# Shaping a minibinder against prefoldin subunit 3

The target, prefoldin subunit 3: PMIRTQQGLRTSTPATPSPEHQEDVDSFMKQPGNETADTVLKKLDEQYQKYKFMELNLAQKKRRLKGQIPEIKQTLEILKYMQKKKESTNSLETRFLLADNLYCKALVPPTDKVCLWLGANVMLEYDIDEAQALLEKNLSTATKNLDSLEEDLDFLRDQFTTTEVNMARVYNWDVKRRNKDDSAKNKA

The starting binder, 85 residues long: MRLVARAGNNYFELEMSDDIFEKMLRFLDRNADYPNGRALREFVDAGLRGEEVEPSSQREFMMHFKIVLAMLGRFVAELEEEKAQ

Structure prediction before any mutation:
């Protein structure tokens, strides 16, 4: 479950208020609820932590999906090999490279069935044709979901960065304000 | 490192560098809850002892082979993800 709730974030979440230059900061600070820099920085920090939490959750989902796609592709390659050998009555030695520095060599009887990992500790035996059809569908779904998740992560990272910049601008605005107040205090 | 399972004239062999084998060990530790991960772990454990896995029948050999291949698909996916980073 998990991926769906994050995918619509960009379209339904309004943009963070953004004091992007000094004039914008002054105007932003005059808005209701923005009476002090401390109040604004606290609100921005809360927003920052929210985006950070969301980004961490989505990044975890992305890592899982990115692992699934190569697994499905590699399994499909092995199924292609087994489909080709299905017609033989004799065991035939076959070699293939699974990954850099991981090599497989096998002399096995022909078979028309394979095991697929379904997740959650379930593995079932399927006809090779069934397995291929199922995995092709799963690959399509996983690829589509990964694309959507990458878009959502790009959005969150933009919001995260914008919030950081806005915190810095409000902080610097407040430092300048304090220095001006200290100068005014001294002129009495 | 060589990991071998054999039943009669039929066999299944994995050859890998020590680096890949170490990664395979960590993969098995992360996936210890898999009920079907036992086949790959048995394969690895036999290799560490310098032994082959010798299923008692062609049926057991084929089930071992199928399960190990399924687990290897997941392992290879992790290797490819690390490479892309």
């Amino acid at each position: 479950p998990m991926i769906r709730t994050q995918q619509g974030l960009r379209t339904s979440t309004p943009a963070t208020p953004s004091p992007e230059h000094q004039e914008d900061v002054d105007s932003f600070m005059k808005q209701p609820g923005n009476e002090t820099a401390d109040t604004v920085l606290k609100k921005l920090d809360e927003q920052y932590q929210k985006y950070k939490f969301m980004e961490l959750n989505l990044a975890q989902k992305k890592r899982r999906l990115k692992g699934q796609i190569p697994e499905i592709k590699q399994t499909l390659e092995i199924l292609k090999y087994m489909q080709k050998k299905k017609e033989s009555t004799n065991s035939l030695e076959t070699r293939f490279l699974l990954a850099d520095n991981l090599y497989c060599k096998a002399l096995v009887p022909p078979t028309d069935k394979v095991c697929l990992w379904l997740g959650a500790n379930v593995m079932l035996e399927y006809d090779i044709d069934e397995a291929q059809a199922l995995l092709e569908k799963n690959l399509s779904t996983a690829t589509k979901n990964l694309d959507s998740l990458e878009e959502d992560l790009d959005f969150l990272r933009d919001q995260f960065t914008t919030t950081e910049v806005n915190m810095a601008r409000v902080y610097n605005w407040d430092v300048k304000r304090r220095n001006k107040d200290d100068s005014a205090k001294n002129k009495a | 490192m060589r990991l071998v399972a054999r039943a009669g004239n039929n066999y299944f062999e994995l050859e890998m560098s020590d680096d890949i084998f170490e990664k395979m060990l960590r993969f098995l530790d992360r996936n210890a809850d898999y009920p079907n991960g036992r086949a790959l772990r048995e394969f690895v454990d036999a290799g560490l002892r310098g032994e082959e896995v010798e299923p008692s029948s062609q049926r057991e050999f084929m089930m071992h082979f199928k399960i190990v291949l399924a687990m290897l698909g997941r392992f290879v996916a992790e290797l490819e993800e690390e490479k892309a980073q």

The binder's second strand pairs, backbone to backbone, with the target's strand at Tyr103, Lys105 and Leu107. Its third helix lies across a largely hydrophobic target surface that includes Ile78, Leu98, Val108 and Met123.

All structures and binding effects here come from computation rather than experiment. Each design is built on and compared with the reference, the best design so far, initially the starting binder.

## Glutamate in place of Tyr11, leucine in place of Phe12

What happens when the binder's pairing strand gives up two aromatic rings?

Result: Computed binding drops steeply, and no reliable pose emerges. In the reference, Tyr11 hydrogen-bonds to target Glu93 and lies against Lys105 and Leu107, while the binder's Phe12 meets target Cys104. Glutamate might repel Glu93, but this design cannot separate the two edits.

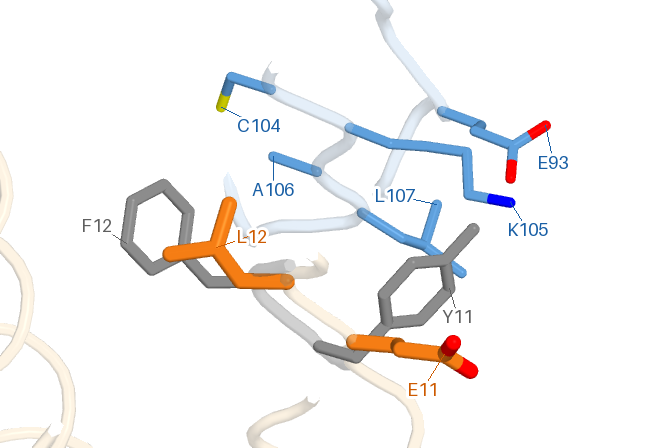
Glutamate 11 and leucine 12 (orange) overlaid on the reference pose and its old side chains (gray), with target Glu93 and Cys104 through Leu107 (blue). The close-ups each come from a single predicted structure, whose polar contacts are dashed; some don't hold up in repeat predictions, and the text doesn't count them.

## Arginine in place of Glu81

Does reversing a charge near the end of the binder's third helix matter?

Result: The design ranks higher and becomes the reference. Glu81 only grazes target Arg63, whereas arginine rests against target Gly67, perhaps helped by its longer reach. Elsewhere, binder Asn10 loses contact with target Val108.

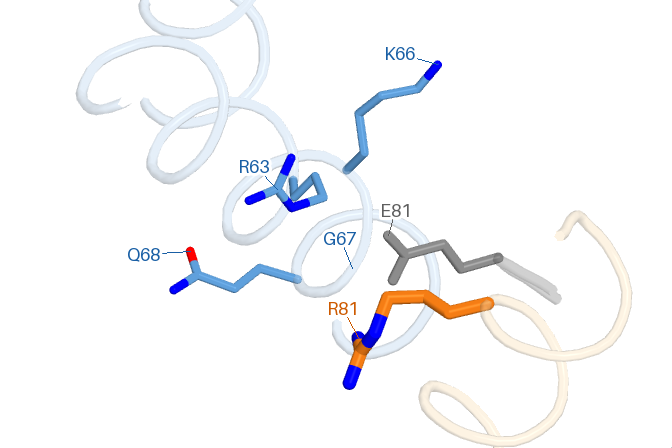
Arginine in place of Glu81, with target Arg63, Lys66, Gly67 and Gln68.

## Glycine in place of Asn10

What if binder position 10 has no side chain?

Result: Computed binding goes down sharply. Asn10 sits against target Leu107 and Pro109; with glycine, the binder cannot be placed with confidence. Glycine probably gives up that packing and also loosens the strand.

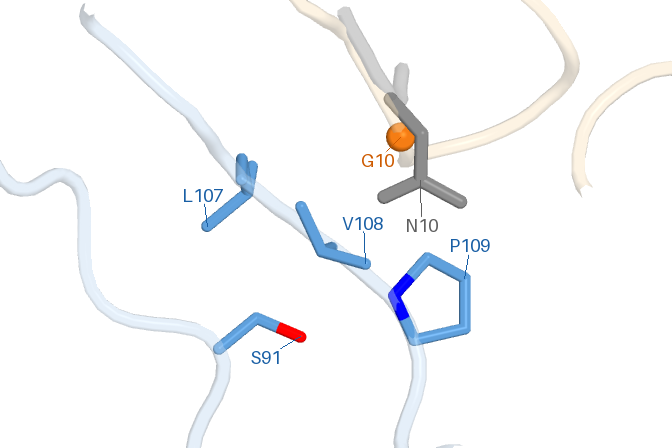
Glycine in place of Asn10, with target Ser91, Leu107, Val108 and Pro109.

## Isoleucine in place of Val4, aspartate in place of Tyr34

How does the binder fare with a larger first-strand residue and an acidic loop residue?

Result: It ranks far lower, and its pose is uncertain. Val4 has no consistent target contact, while Tyr34 leans on target Trp117 and Met123. A short, charged aspartate seems ill suited to those hydrophobic partners, though the isoleucine may contribute too.

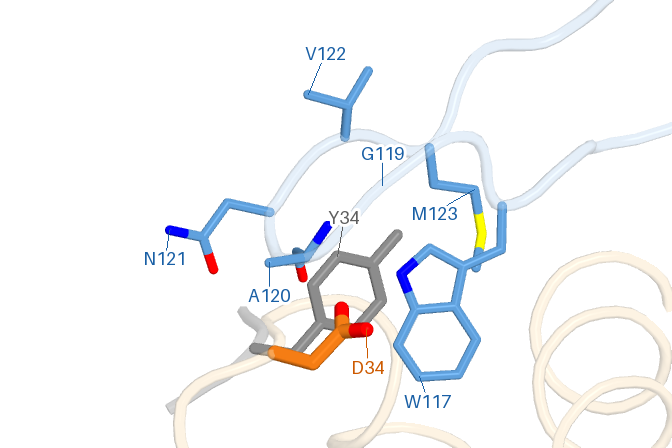
Aspartate in place of Tyr34, overlaid on the reference pose near target Trp117 and Met123.

## Leucine in place of Asn10, isoleucine in place of Glu15

What does a more hydrophobic pairing strand do?

Result: Computed binding goes down. Binder position 10 keeps target Pro109 but trades Leu107 for Val108. Isoleucine retains the backbone hydrogen bond to target Tyr103 and adds packing there. These contacts do not explain the decline.

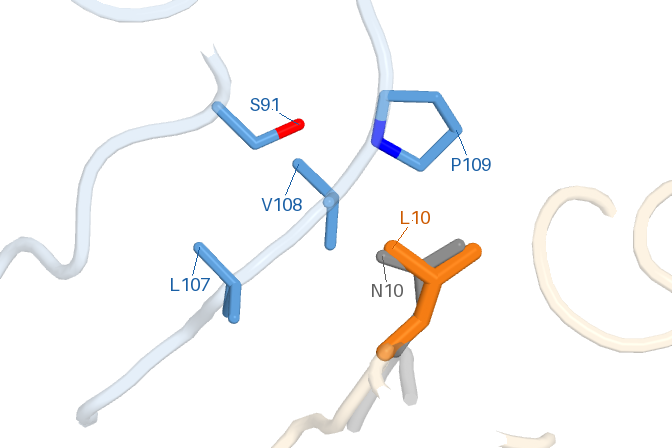
Leucine in place of Asn10, with target Ser91 and Leu107 through Pro109.

## Serine in place of Gly73

What comes of adding a hydroxyl to the binder's third helix?

Result: The ranking is essentially unchanged, so glycine stays. Gly73 just brushes target Glu71, whereas serine hydrogen-bonds to target Thr75. Binder Val76 gains target Ala99, and binder Tyr11 loses target Ala106. The new bond may merely repay the cost of shedding water.

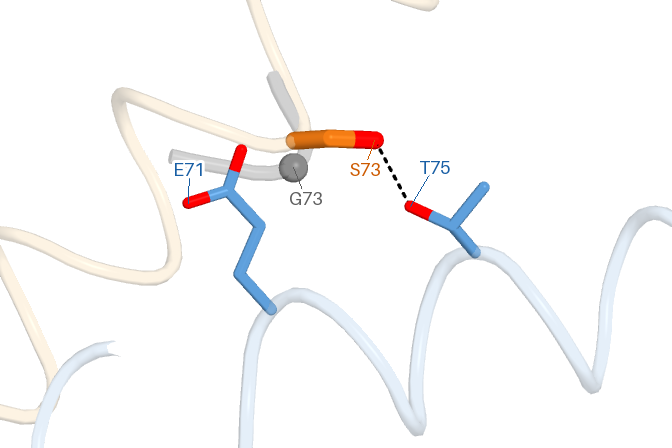
Serine in place of Gly73, with target Glu71 and Thr75.

## Leucine in place of Glu15, aspartate in place of Lys66

Suppose the binder's strand loses an acid and its helix gains one: what follows?

Result: The design ranks lower, with no dependable pose. In the reference, Glu15 bonds through its backbone to target Tyr103. Binder Lys66 touches target Thr111, Lys113 and Cys115 and forms a salt bridge with Glu125. Aspartate could repel that glutamate, but its effect is not isolated.

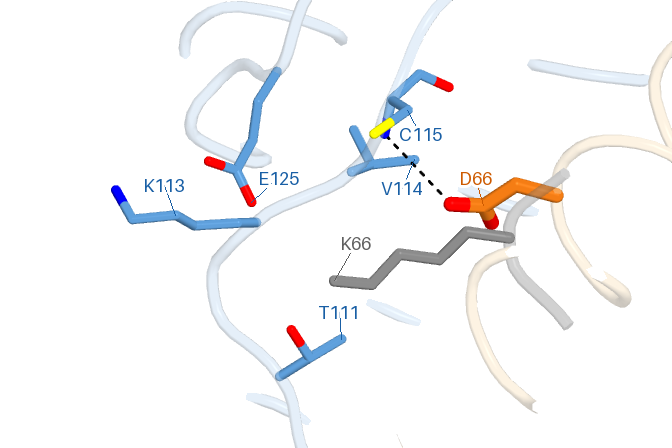
Aspartate in place of binder Lys66, with target Thr111, Lys113, Cys115 and Glu125.

## Arginine in place of Lys66

Are two positive side chains interchangeable at this binder position?

Result: Computed binding falls. Arginine keeps the salt bridge to target Glu125, still touches Lys113 and hydrogen-bonds to Thr111, but leaves Cys115. Binder Glu13 also loses its salt bridge to target Lys105. Shape appears to count even when charge is preserved.

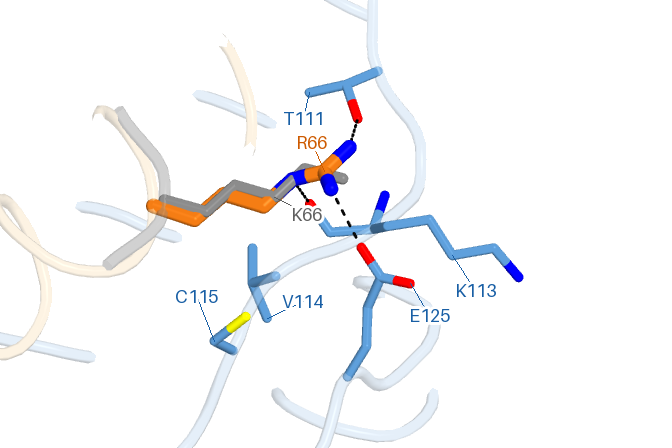
Arginine in place of binder Lys66, with target Thr111, Lys113, Cys115 and Glu125.

## Leucine in place of Phe12, methionine in place of Lys66

What about a smaller side chain at binder position 12 and an uncharged one at 66?

Result: Computed binding goes up greatly, and both edits enter the reference. The pose shifts, and methionine settles against target Ile78 and Leu79, away from lysine's former partners. Leucine only skims target Cys104, where phenylalanine made fuller contact. Binder Tyr34 gains a hydrogen bond to target Glu71 and binder Gln58 reaches target Pro109, while some packing against target Leu102, Val108 and Met123 disappears.

A flexible, nonpolar methionine plausibly suits this hydrophobic helix face, but the gain belongs to the pair. Leucine's presence here also points to glutamate 11 as the likelier problem in the first design.

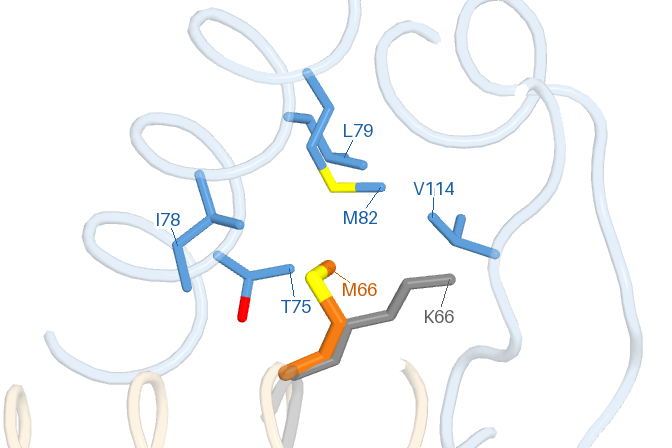
Methionine in place of binder Lys66, with the old binder overlaid on the new pose near target Ile78, Leu79 and Met82.

## Phenylalanine in place of Ala77

How does a large ring compare with a methyl group on the binder's helix?

Result: This design ranks lower. Alanine touches target Pro70; phenylalanine keeps that contact and adds the target's Lys66. The contacts leave the loss unexplained, though this spot may bury a ring poorly.

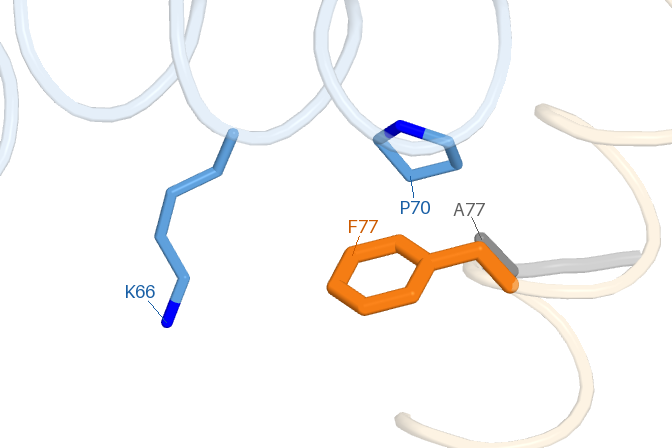
Phenylalanine in place of Ala77, with target Lys66 and Pro70.

## Asparagine in place of Phe65

And if a ring on that helix becomes a small amide?

Result: Computed binding plunges. Phe65 presses against target Ala106 and Val108, whereas asparagine finds no lasting partner. Binder Phe61 also loses target Pro109. The short, polar side chain probably leaves a hydrophobic patch uncovered.

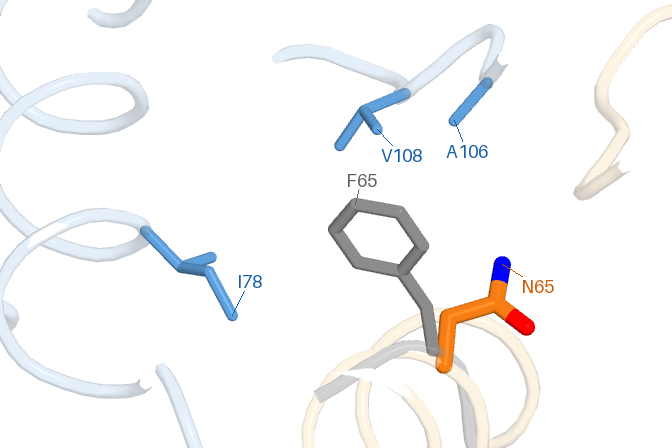
Asparagine in place of Phe65, with target Ile78, Ala106 and Val108.

## Leucine in place of Val76, glutamine in place of Arg81

What do more bulk at binder position 76 and no charge at 81 bring?

Result: Computed binding holds about level, and the reference stands. Valine contacts target Leu98 and Ala99, leucine only Leu98. In this pose, both arginine and glutamine scarcely reach the target's Lys66. Binder Glu13 and Leu72 lose contacts with target Lys105 and Leu98, respectively, at no evident net cost.

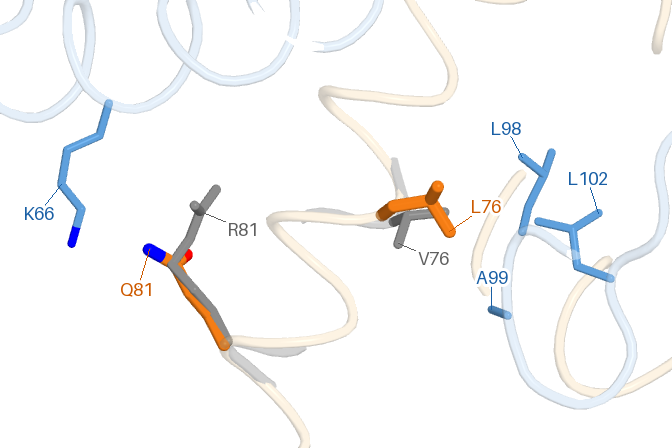
Leucine in place of Val76 and glutamine in place of Arg81, with target Lys66, Leu98, Ala99 and Leu102.

## Leucine in place of Tyr11

How does an aliphatic side chain serve at binder position 11?

Result: It ranks below the reference. Leucine preserves the backbone bond and packing with target Leu107, but gives up Lys105, Ala106 and the hydrogen bond to Glu93. Binder Asn10 and Glu13 also lose their polar links to target Ser91 and Lys105. Tyrosine's broad ring may help organize this stretch.

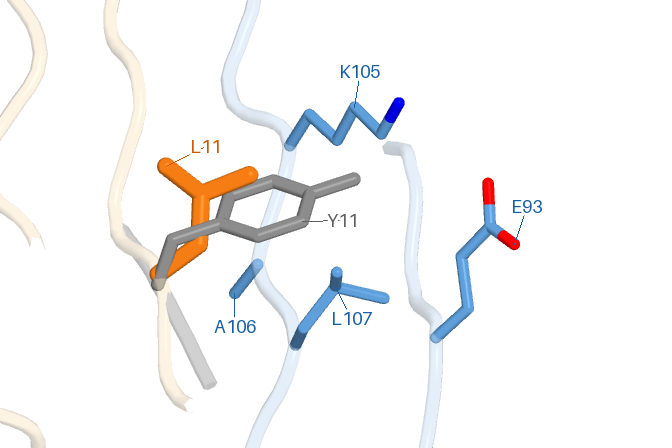
Leucine in place of Tyr11, with target Glu93, Lys105, Ala106 and Leu107.

## Methionine in place of Leu69

What changes when binder position 69 becomes longer and unbranched?

Result: Computed binding rises, and the edit is carried forward. Methionine keeps leucine's contacts with target Ile78 and Phe96 and extends to Cys104, probably filling the space between helix and strands more fully. Binder Asn36 gains a hydrogen bond to target Trp117. Binder Tyr11 loses its bond to target Glu93, suggesting that this bond is dispensable.

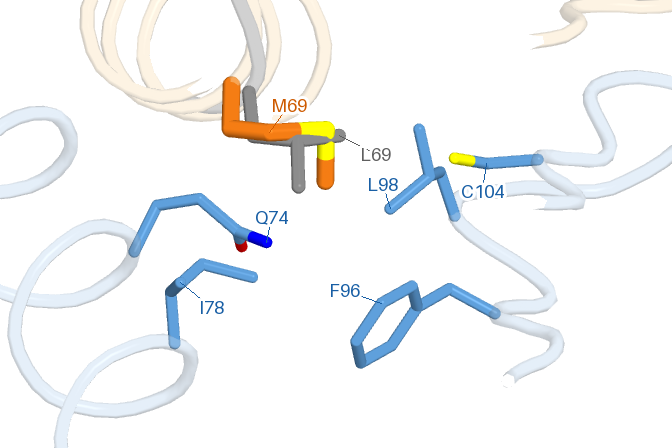
Methionine in place of Leu69, with target Ile78, Phe96, Leu98 and Cys104.

## Proline in place of Leu72

What does proline do within the binder's third helix?

Result: The design ranks much lower. Proline touches target Leu98, as leucine does, but binder Val76 loses that residue and binder Asn36 loses target Trp117. New contacts with target Glu93, Leu102 and Trp117 do not compensate. Lacking a backbone amide hydrogen, proline likely distorts the helix.

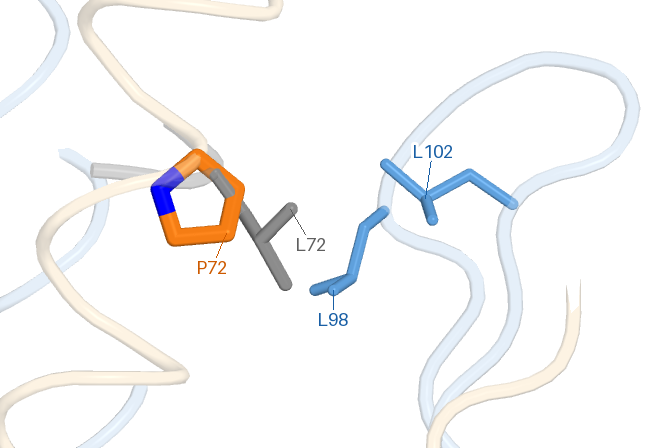
Proline in place of Leu72, with target Leu98 and Leu102.

## What this target wants

The best design has leucine in place of Phe12, methionine in place of both Lys66 and Leu69, and arginine in place of Glu81. It ranks far above the start, with a confidently predicted interface.

Its sequence: MRLVARAGNNYLELEMSDDIFEKMLRFLDRNADYPNGRALREFVDAGLRGEEVEPSSQREFMMHFMIVMAMLGRFVAELEREKAQ

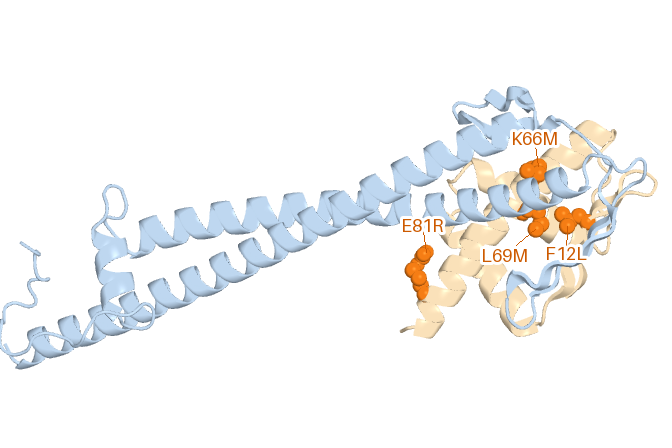
The whole final complex, with the target pale blue, the binder pale orange and side chains that differ from the start as orange spheres.

The predictions favor a binder strand paired along target Tyr103 to Leu107, with asparagine at binder position 10 and tyrosine at 11; leucine is accommodated at 12. On the third helix they favor hydrophobic side chains: phenylalanine at 65 and flexible methionines at 66 and 69, gathered around target Ile78. Alanine is preferred to phenylalanine at 77, and arginine to glutamate at 81, although a positive charge there appears optional.

They disfavor glycine at 10, a small polar residue at 65, arginine at 66 and proline at 72. Acidic residues at 11, 34 and 66 also look best avoided, though each appears only alongside another edit.